Biochemist: The target is ribonuclease VapC from a Gemmatimonadota bacterium.

Target sequence: MPAPLFVDTSAWVALVHARDQRHDRARRTWSALTRARREVVTTSFILAECHGLLARRLGVEAGVVFLDAFATARDRRIVWVDEDVTNAAVDRWLRRYRDRILSLTDAVSFEVMQREGLQDAFAFDEDFERVGFTVV

Starting nanobody sequence: QVQLQESGGGLVQAGGSLRLSCAASGSGEIINFMGWYRQAPGKEREFVAGINLGLRTSYADSVKGRFTISRDNDTVYLQMNSLKPEDTAVYYCAAYTLDIDYDPPLKIYWGQGTQVTVSS

This is the structural model for those sequences.
């Protein structure tokens, strides 16, 4: 079975929001990945970001519907971020990468990916490649 | 494509009750959220009440304690008690679907509306 795919905020928003500039590209990438039957992994911090963006762009109910759809999907795993992962993300990623401003959400994503041995990310954020992950 | 059929509107005296229903049919899409919105003359459409697949409900402050939303599969009901003239509006059923495998993945379907008129 292929390794799980990590999915970033930028990819979720591009997939869900039909008028996102990256929507068609995101749709094509998603179709190719789902044919491989890959488990999808994301984090609770990413869900919070997605909710905020979708609610502002598409209305309050769209943001909540996004969260509800995750609660019922069987092919998507949520890593619920705790204090240990957060502290490690700050130390390993935020304190070490000084050539650009990483968000805490990105740092947590990198920490989760490292801990779970995930190499592939579905993202439109160049920071994933910069820190050594493969962007699909 | 989801099609919404509303019923139950009408004329009622202040303090009275009405029960609206909305049945969704059509495509095999999972309907993640169903709800009611209303639009009074000269005003913007506003949220009234909603319910998701997990039967979690939400209500506008103006209707809390008077209106109750419920759901049976893809049919949603709005029990409206203690009606006030300010509740007079066209009531619209809405259904939200989100499936990343569809294009577009997020869709909002609207009913044609049912008139509720509350006389004093």
């Amino acid at each position: 079975m292929p390794a799980p795919l990590f999915v970033d905020t930028s990819a979720w928003v591009a997939l869900v929001h039909a008028r996102d500039q990256r929507h068609d590209r995101a749709r094509r990438t998603w179709s190719a990945l789902t044919r491989a039957r890959r488990e999808v992994v994301t984090t609770s911090f990413i869900l919070a970001e997605c909710h905020g963006l979708l609610a502002r762009r598409l209305g309050v109910e769209a943001g909540v519907v996004f969260l509800d759809a995750f609660a019922t999907a069987r092919d998507r795993r949520i890593v619920w971020v705790d204090e240990d992962v957060t502290n490690a993300a700050v130390d390993r990623w935020l304190r070490r990468y000084r050539d650009r401003i990483l968000s805490l959400t990105d740092a947590v994503s990198f920490e989760v990916m490292q801990r779970e041995g995930l190499q592939d990310a579905f993202a439109f954020d160049e920071d994933f490649e910069r820190v050594g992950f493969t962007v699909v | 494509q989801v099609q919404l059929q509303e019923s139950g509107g009408g004329l009622v005296q202040a303090g009275g009750s009405l029960r609206l229903s909305c049945a969704a049919s059509g495509s095999g899409e999972i309907i993640n959220f169903m709800g009611w919105y209303r639009q009074a003359p000269g005003k913007e459409r506003e949220f009234v009440a909603g319910i998701n697949l997990g039967l979690r409900t939400s209500y506008a402050d103006s209707v809390k304690g008077r209106f109750t939303i419920s759901r049976d599969n893809d049919t949603v009901y709005l029990q409206m008690n203690s009606l006030k003239p300010e509740d007079t509006a066209v009531y619209y059923c809405a259904a939200y679907t989100l499936d990343i495998d569809y294009d577009p993945p997020l869709k909002i379907y609207w009913g044609q509306g049912t008139q509720v008129t509350v006389s004093s």

Structural biologist: Every effect rests on a model's assessment of a predicted interface, so structures and outcomes alike are computed, not measured.

Biochemist: Numbering sequentially along each chain, what does F33Y/D101F do, in the binder's CDR1 and CDR3?

Structural biologist: The starting design has no reliable placement on the target, so the old contacts are unknown. Predicted affinity falls, and the start remains the running best. The mutant cannot be placed either, leaving no structural explanation.

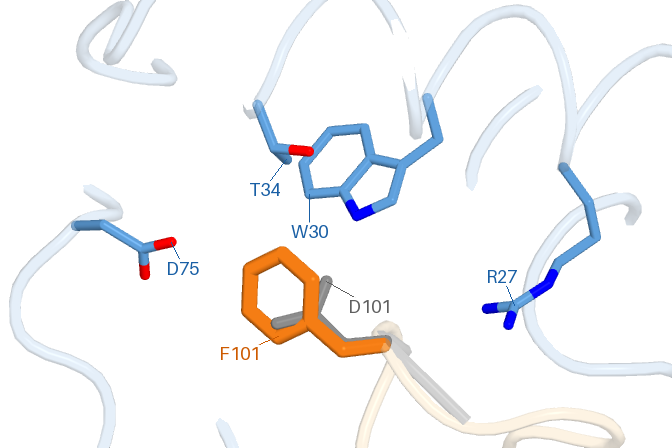
D101F with target Arg27, Trp30, Thr34 and Asp75, showing the old side chain in gray, the new one in orange and target residues in blue. Throughout, dashed lines are the polar contacts of just the one model drawn; a bond that most other predictions lack is treated as absent in the text.

Biochemist: What about D101R alone?

Structural biologist: This reverses the charge of Asp101, whose partners are unknown. Predicted affinity rises, making this the running best. The arginine only grazes target Arg27, which does little to explain the gain.

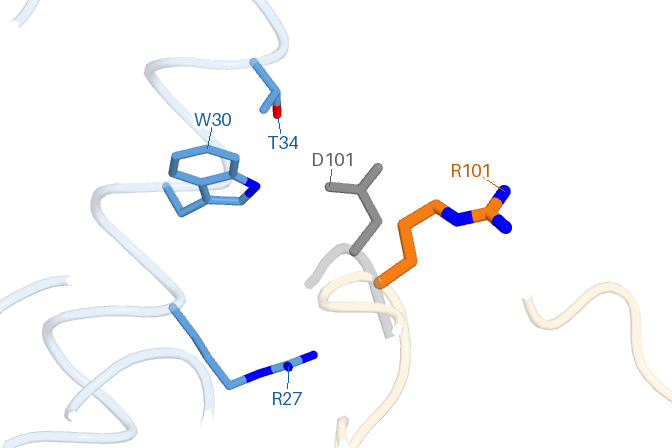
D101R with target Arg27, Trp30 and Thr34.

Biochemist: And Y102S, next along CDR3?

Structural biologist: The backbone of Tyr102 hydrogen-bonds to target Arg27. With serine, predicted affinity falls sharply, so tyrosine stays. The binder's placement becomes uncertain. Serine could make the same backbone bond, so the ring may help shape or seat the loop.

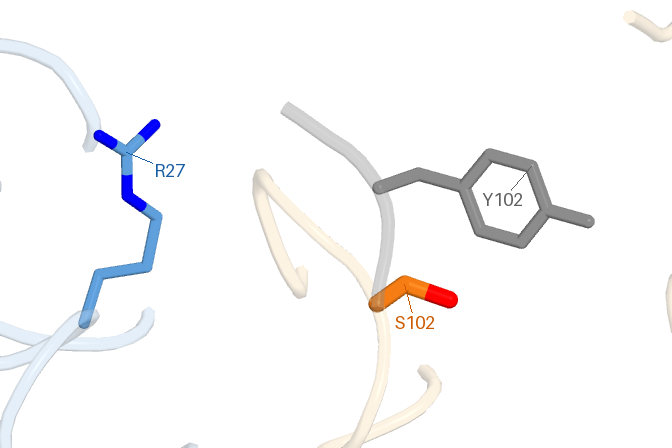
Y102S with target Arg27.

Biochemist: How does F33L/T97S fare?

Structural biologist: Phe33 in CDR1 brushes target Asp68, while Thr97 in CDR3 has no consistent partner. Predicted affinity rises, and both substitutions are kept. Leu33 rests against target Val65, Ser97 just reaches that valine, and framework Tyr37 gains a hydrogen bond to target Glu61. The smaller side chains may let this face settle closer, though this mutant cannot separate their effects.

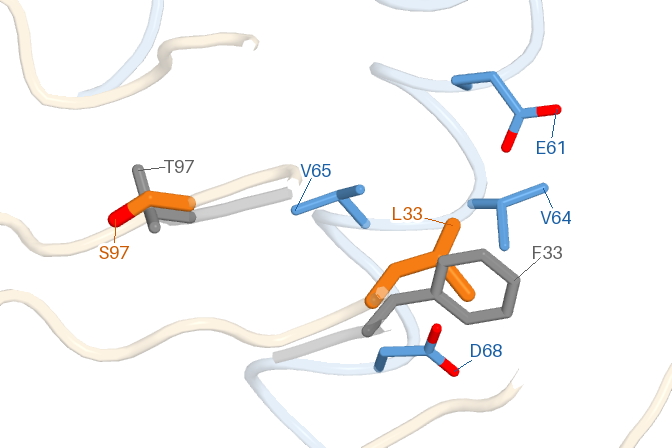
F33L/T97S with target Glu61, Val64, Val65 and Asp68.

Biochemist: What happens with L98Y/D103F, both in CDR3?

Structural biologist: Leu98 nestles against target Val16, Phe66 and Ala69. Asp103 lies near the like-charged target Asp24, but hydrogen-bonds to target His23 and forms a salt bridge with Arg27. Predicted affinity falls steeply, and the pair is dropped. No dependable binding mode emerges. Crowding a hydrophobic patch and losing the salt bridge are both plausible causes.

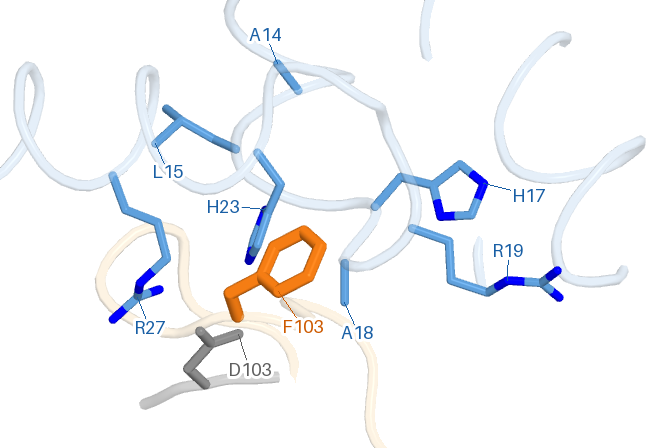
D103F, overlaid on the earlier design's pose, with target residues including His23 and Arg27.

Biochemist: And N52R/L106R?

Structural biologist: Asn52 in CDR2 hydrogen-bonds to target Asp68, and Leu106 in CDR3 lies against target Val16 and Ala62. There is a large fall in predicted affinity, so neither is kept. The complex is no longer reliably modelled. A charge may suit the leucine's nonpolar site poorly, but either substitution could be responsible.

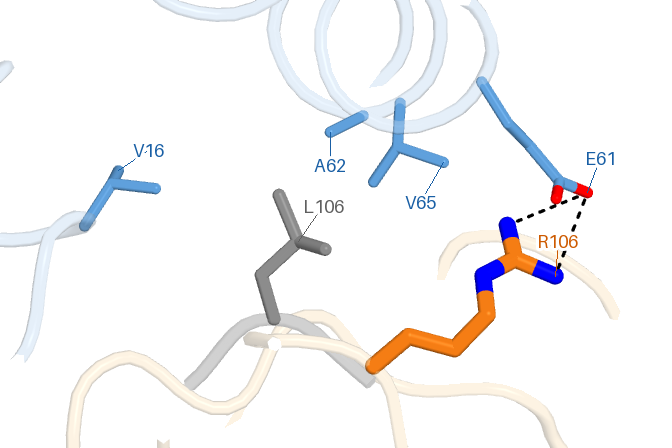
L106R with target Val16, Glu61, Ala62 and Val65.

Biochemist: What does L106G do by itself?

Structural biologist: It removes the side chain that meets target Val16 and Ala62. Predicted affinity falls a long way, and leucine stays. The mutant has no convincing placement, probably because glycine gives up hydrophobic contact and loosens the loop.

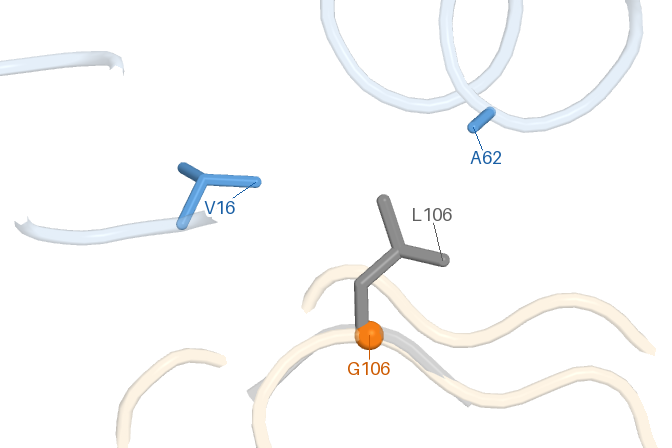
L106G, overlaid on the earlier design's pose, with target Val16 and Ala62.

Biochemist: How about D99N in CDR3?

Structural biologist: Asp99 has no persistent contact with the target. Predicted affinity nevertheless falls sharply, so aspartate is retained. Asn99 finds no partner either. Binder Arg101 gains a backbone hydrogen bond to target Arg27, but Asp103 loses its salt bridge to that residue, and Leu106 leaves target Val16. This suggests that Asp99 helps organize the loop.

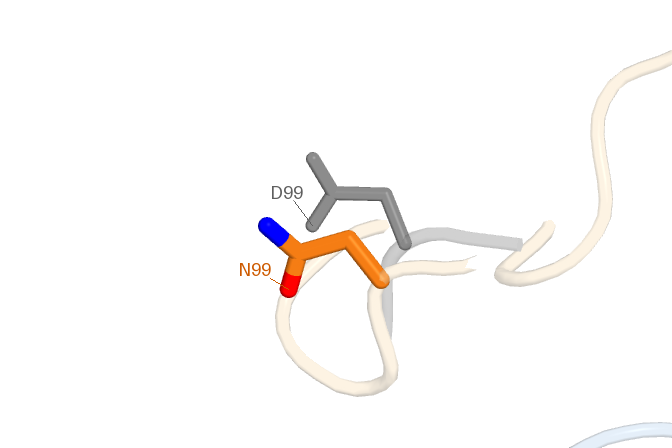
D99N, with no target residue near enough to draw.

Biochemist: And L106D?

Structural biologist: A carboxylate replaces the leucine beside target Val16 and Ala62. Predicted affinity falls heavily, and the running best stands. The binding mode becomes uncertain, likely because burying a charge against nonpolar side chains is costly.

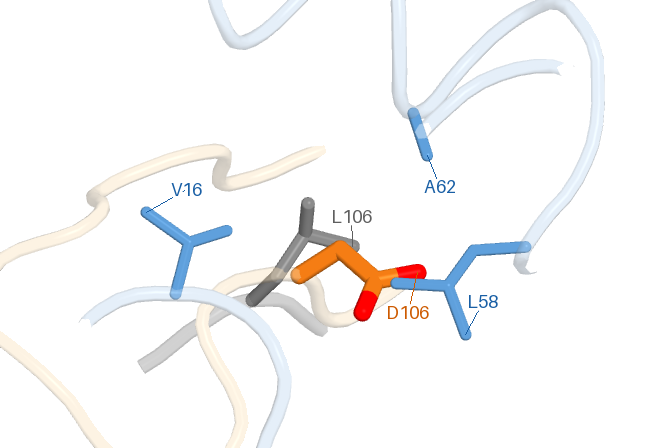
L106D, overlaid on the earlier design's pose, with target Val16, Leu58 and Ala62.

Biochemist: What comes of L98K/D103Y?

Structural biologist: Leu98 contacts target Val16, Phe66 and Ala69, while Asp103 bonds with target His23 and Arg27. The fall in predicted affinity is large, and both are discarded. The model cannot settle on a placement. Lysine brings charge to a greasy patch and tyrosine cannot form the salt bridge, so either may contribute.

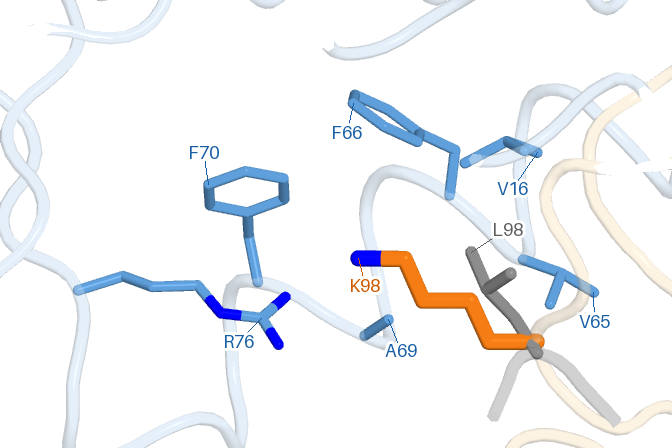
L98K, overlaid on the earlier design's pose, with target residues including Val16, Phe66 and Ala69.

Biochemist: What if S97T restores the original threonine?

Structural biologist: Ser97 makes only glancing contact with target Val65. Predicted affinity falls sharply on reversion, so serine stays. Thr97 has no lasting target contact. This isolates a benefit of serine, at least alongside Leu33. The contacts hardly explain its size, though threonine's extra methyl might disturb the loop's base.

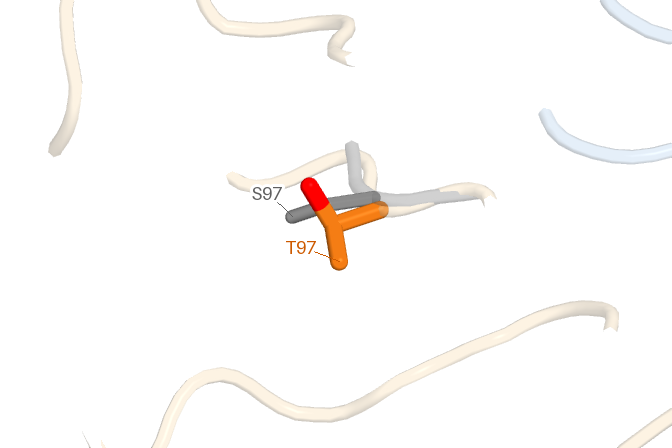
S97T, with no target residue within drawing range.

Biochemist: And L106H?

Structural biologist: This puts a polar ring where leucine meets target Val16 and Ala62. Predicted affinity falls far below that of the running best, which is retained. No trustworthy placement results, and histidine probably matches the patch poorly in both shape and polarity.

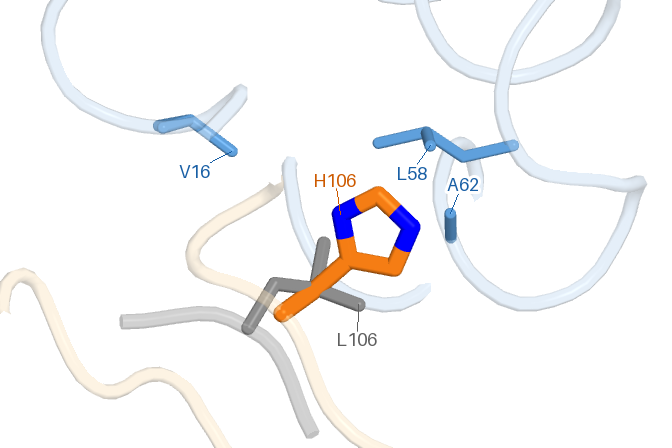
L106H, overlaid on the earlier design's pose, with target Val16, Leu58 and Ala62.

Biochemist: What does P105T do in CDR3?

Structural biologist: Pro105 sits against target Val16 and His23. Predicted affinity rises greatly, giving a new running best. Thr105 contacts target Ala18 and His23 and hydrogen-bonds to His23 and Arg27. Unlike proline, threonine offers a hydroxyl and a backbone NH, which plausibly suit this polar edge.

The wider interface shifts too. Binder Leu33 and Phe47 gain contact with target Glu61, and binder Tyr96 with target Ala62. Meanwhile, binder Asn52, Leu53 and Leu98 lose packing against target Asp68, Thr72 and Ala69, respectively.

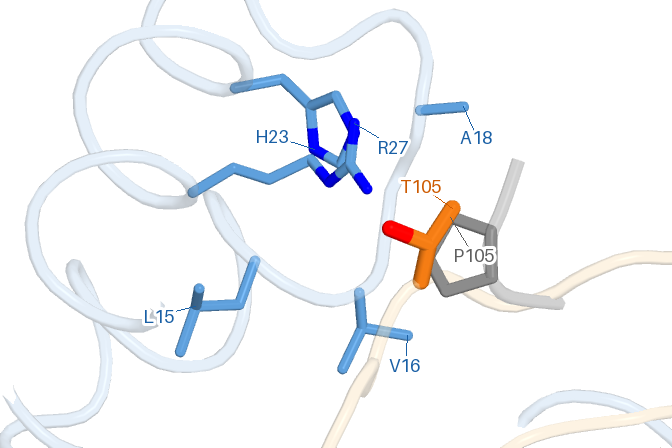
P105T with target Leu15, Val16, Ala18, His23 and Arg27.

Biochemist: How does R101S compare?

Structural biologist: Arg101 now makes backbone hydrogen bonds to target Trp30 and Arg76, touches Ala73, and forms a salt bridge with Asp75 near the like-charged Arg74. Predicted affinity is essentially unchanged, so the running best keeps arginine.

Ser101 preserves the backbone bond to target Arg76. Binder Leu98 trades target Val16 for Ala69, Ile100 gains target Ala73, and Tyr102 loses target Thr34. The salt bridge thus seems dispensable, and the earlier gain may owe more to removing aspartate. Phenylalanine removed it too, but its effect cannot be separated from F33Y.

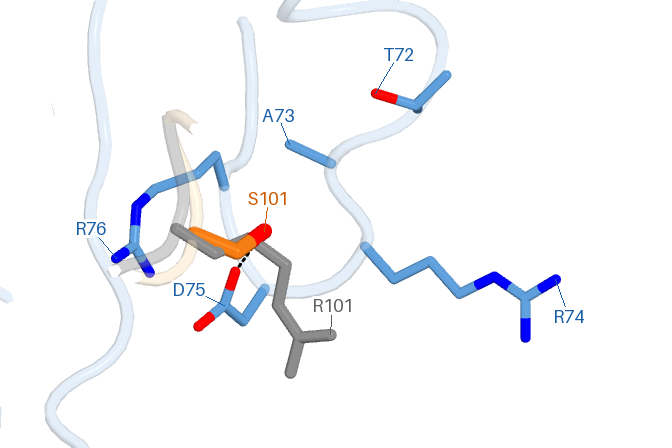
R101S with target Thr72, Ala73, Arg74, Asp75 and Arg76.

Biochemist: And N32F in CDR1?

Structural biologist: Asn32 leans on target Val65. Predicted affinity falls, and asparagine stays. Phe32 lies against target Asp68 and Ala69 instead, while binder Leu98 gains target Ala69 and Ile100 gains target Ala73 and Arg76. Added contact need not help, and the ring may be a poor neighbor for the charged Asp68.

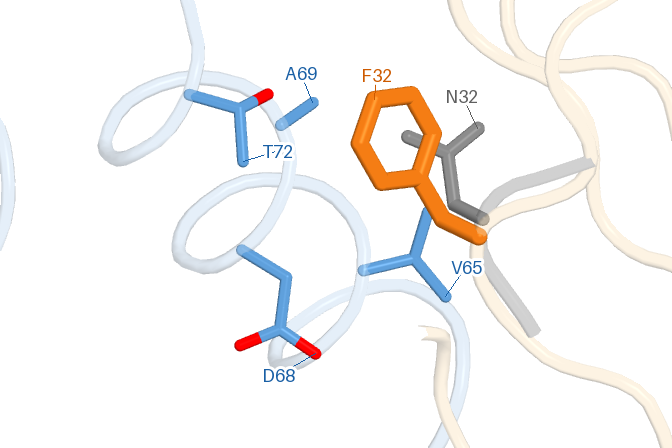
N32F with target Val65, Asp68, Ala69 and Thr72.

Biochemist: What about L106Q?

Structural biologist: Leu106 touches target Val16 and Ala62, and now shares a backbone-to-backbone hydrogen bond with Val16. Predicted affinity falls steeply, so leucine is kept. Gln106 preserves those contacts and adds a hydrogen bond to the backbone of Ala62. Binder Leu98 and Ile100 gain some packing, but Arg101 loses its bond to target Trp30 and Tyr102 leaves target Thr34. The new bond probably cannot repay the cost of burying a polar amide.

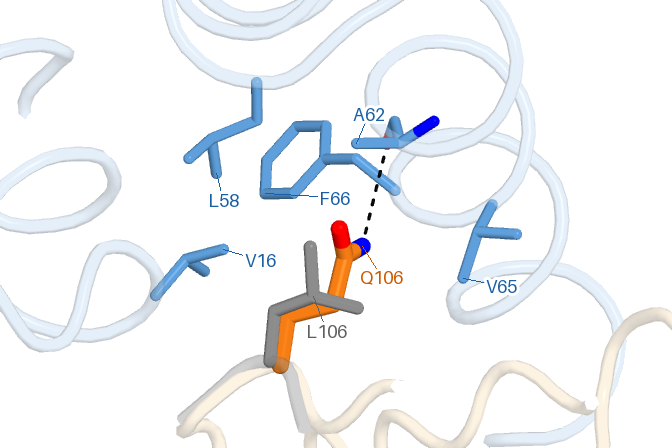
L106Q with target Val16, Leu58, Ala62, Val65 and Phe66.

Biochemist: And L98S/L106G?

Structural biologist: Leu98 covers target Val16, Val65 and Phe66, and Leu106 covers target Val16 and Ala62. Predicted affinity falls sharply, and neither substitution is carried forward. The binder has no clear placement, consistent with losing hydrophobic anchors. L106G was already damaging alone in an earlier design, so the share due to L98S is unknown.

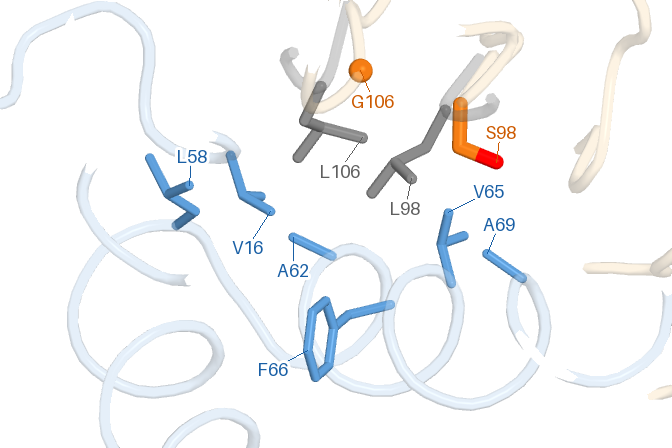
L98S/L106G, overlaid on the earlier design's pose, with target residues including Val16, Ala62, Val65 and Phe66.

Biochemist: Which design is best overall?

Structural biologist: It is F33L/T97S/D101R/P105T, with a confidently modelled interface and predicted affinity far above the start.

Final sequence: QVQLQESGGGLVQAGGSLRLSCAASGSGEIINLMGWYRQAPGKEREFVAGINLGLRTSYADSVKGRFTISRDNDTVYLQMNSLKPEDTAVYYCAAYSLDIRYDPTLKIYWGQGTQVTVSS

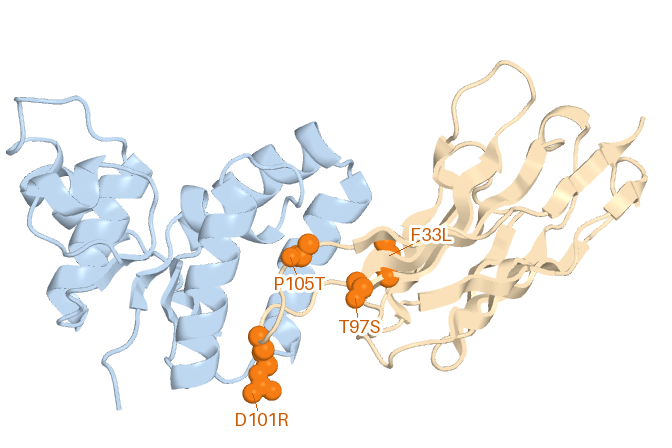
The final complex, with the target in pale blue, the binder in pale orange and side chains that differ from the start as orange spheres.

Biochemist: So what does this target want from a binder?

Structural biologist: The predictions favor a CDR3 that lays nonpolar side chains on the target's helices. Leu106, on target Val16 and Ala62, has the clearest support, since glycine, aspartate, histidine and glutamine each sharply lower predicted affinity. Leu98 covers target Val16, Val65 and Phe66, though it is only changed in pairs. Ile100 meets target Trp12, Phe66, Ala69 and Phe70, and Pro104 meets target Leu15 and Trp30, but neither is varied.

Around that core, they favor polar partners: Thr105 for target His23 and Arg27, Asp103 for target Arg27, Tyr37 for target Glu61, and Asn52 for target Asp68. They also favor keeping Tyr102, Asp99 and, alongside Leu33, the small Ser97, perhaps for the loop's shape. Position 101 accepts arginine or serine.

They disfavor polarity, charge or loss of the side chain at binder position 106, phenylalanine at 32, and even conservative substitutions at 97 and 99, where little contact with the target does not mean freedom to change.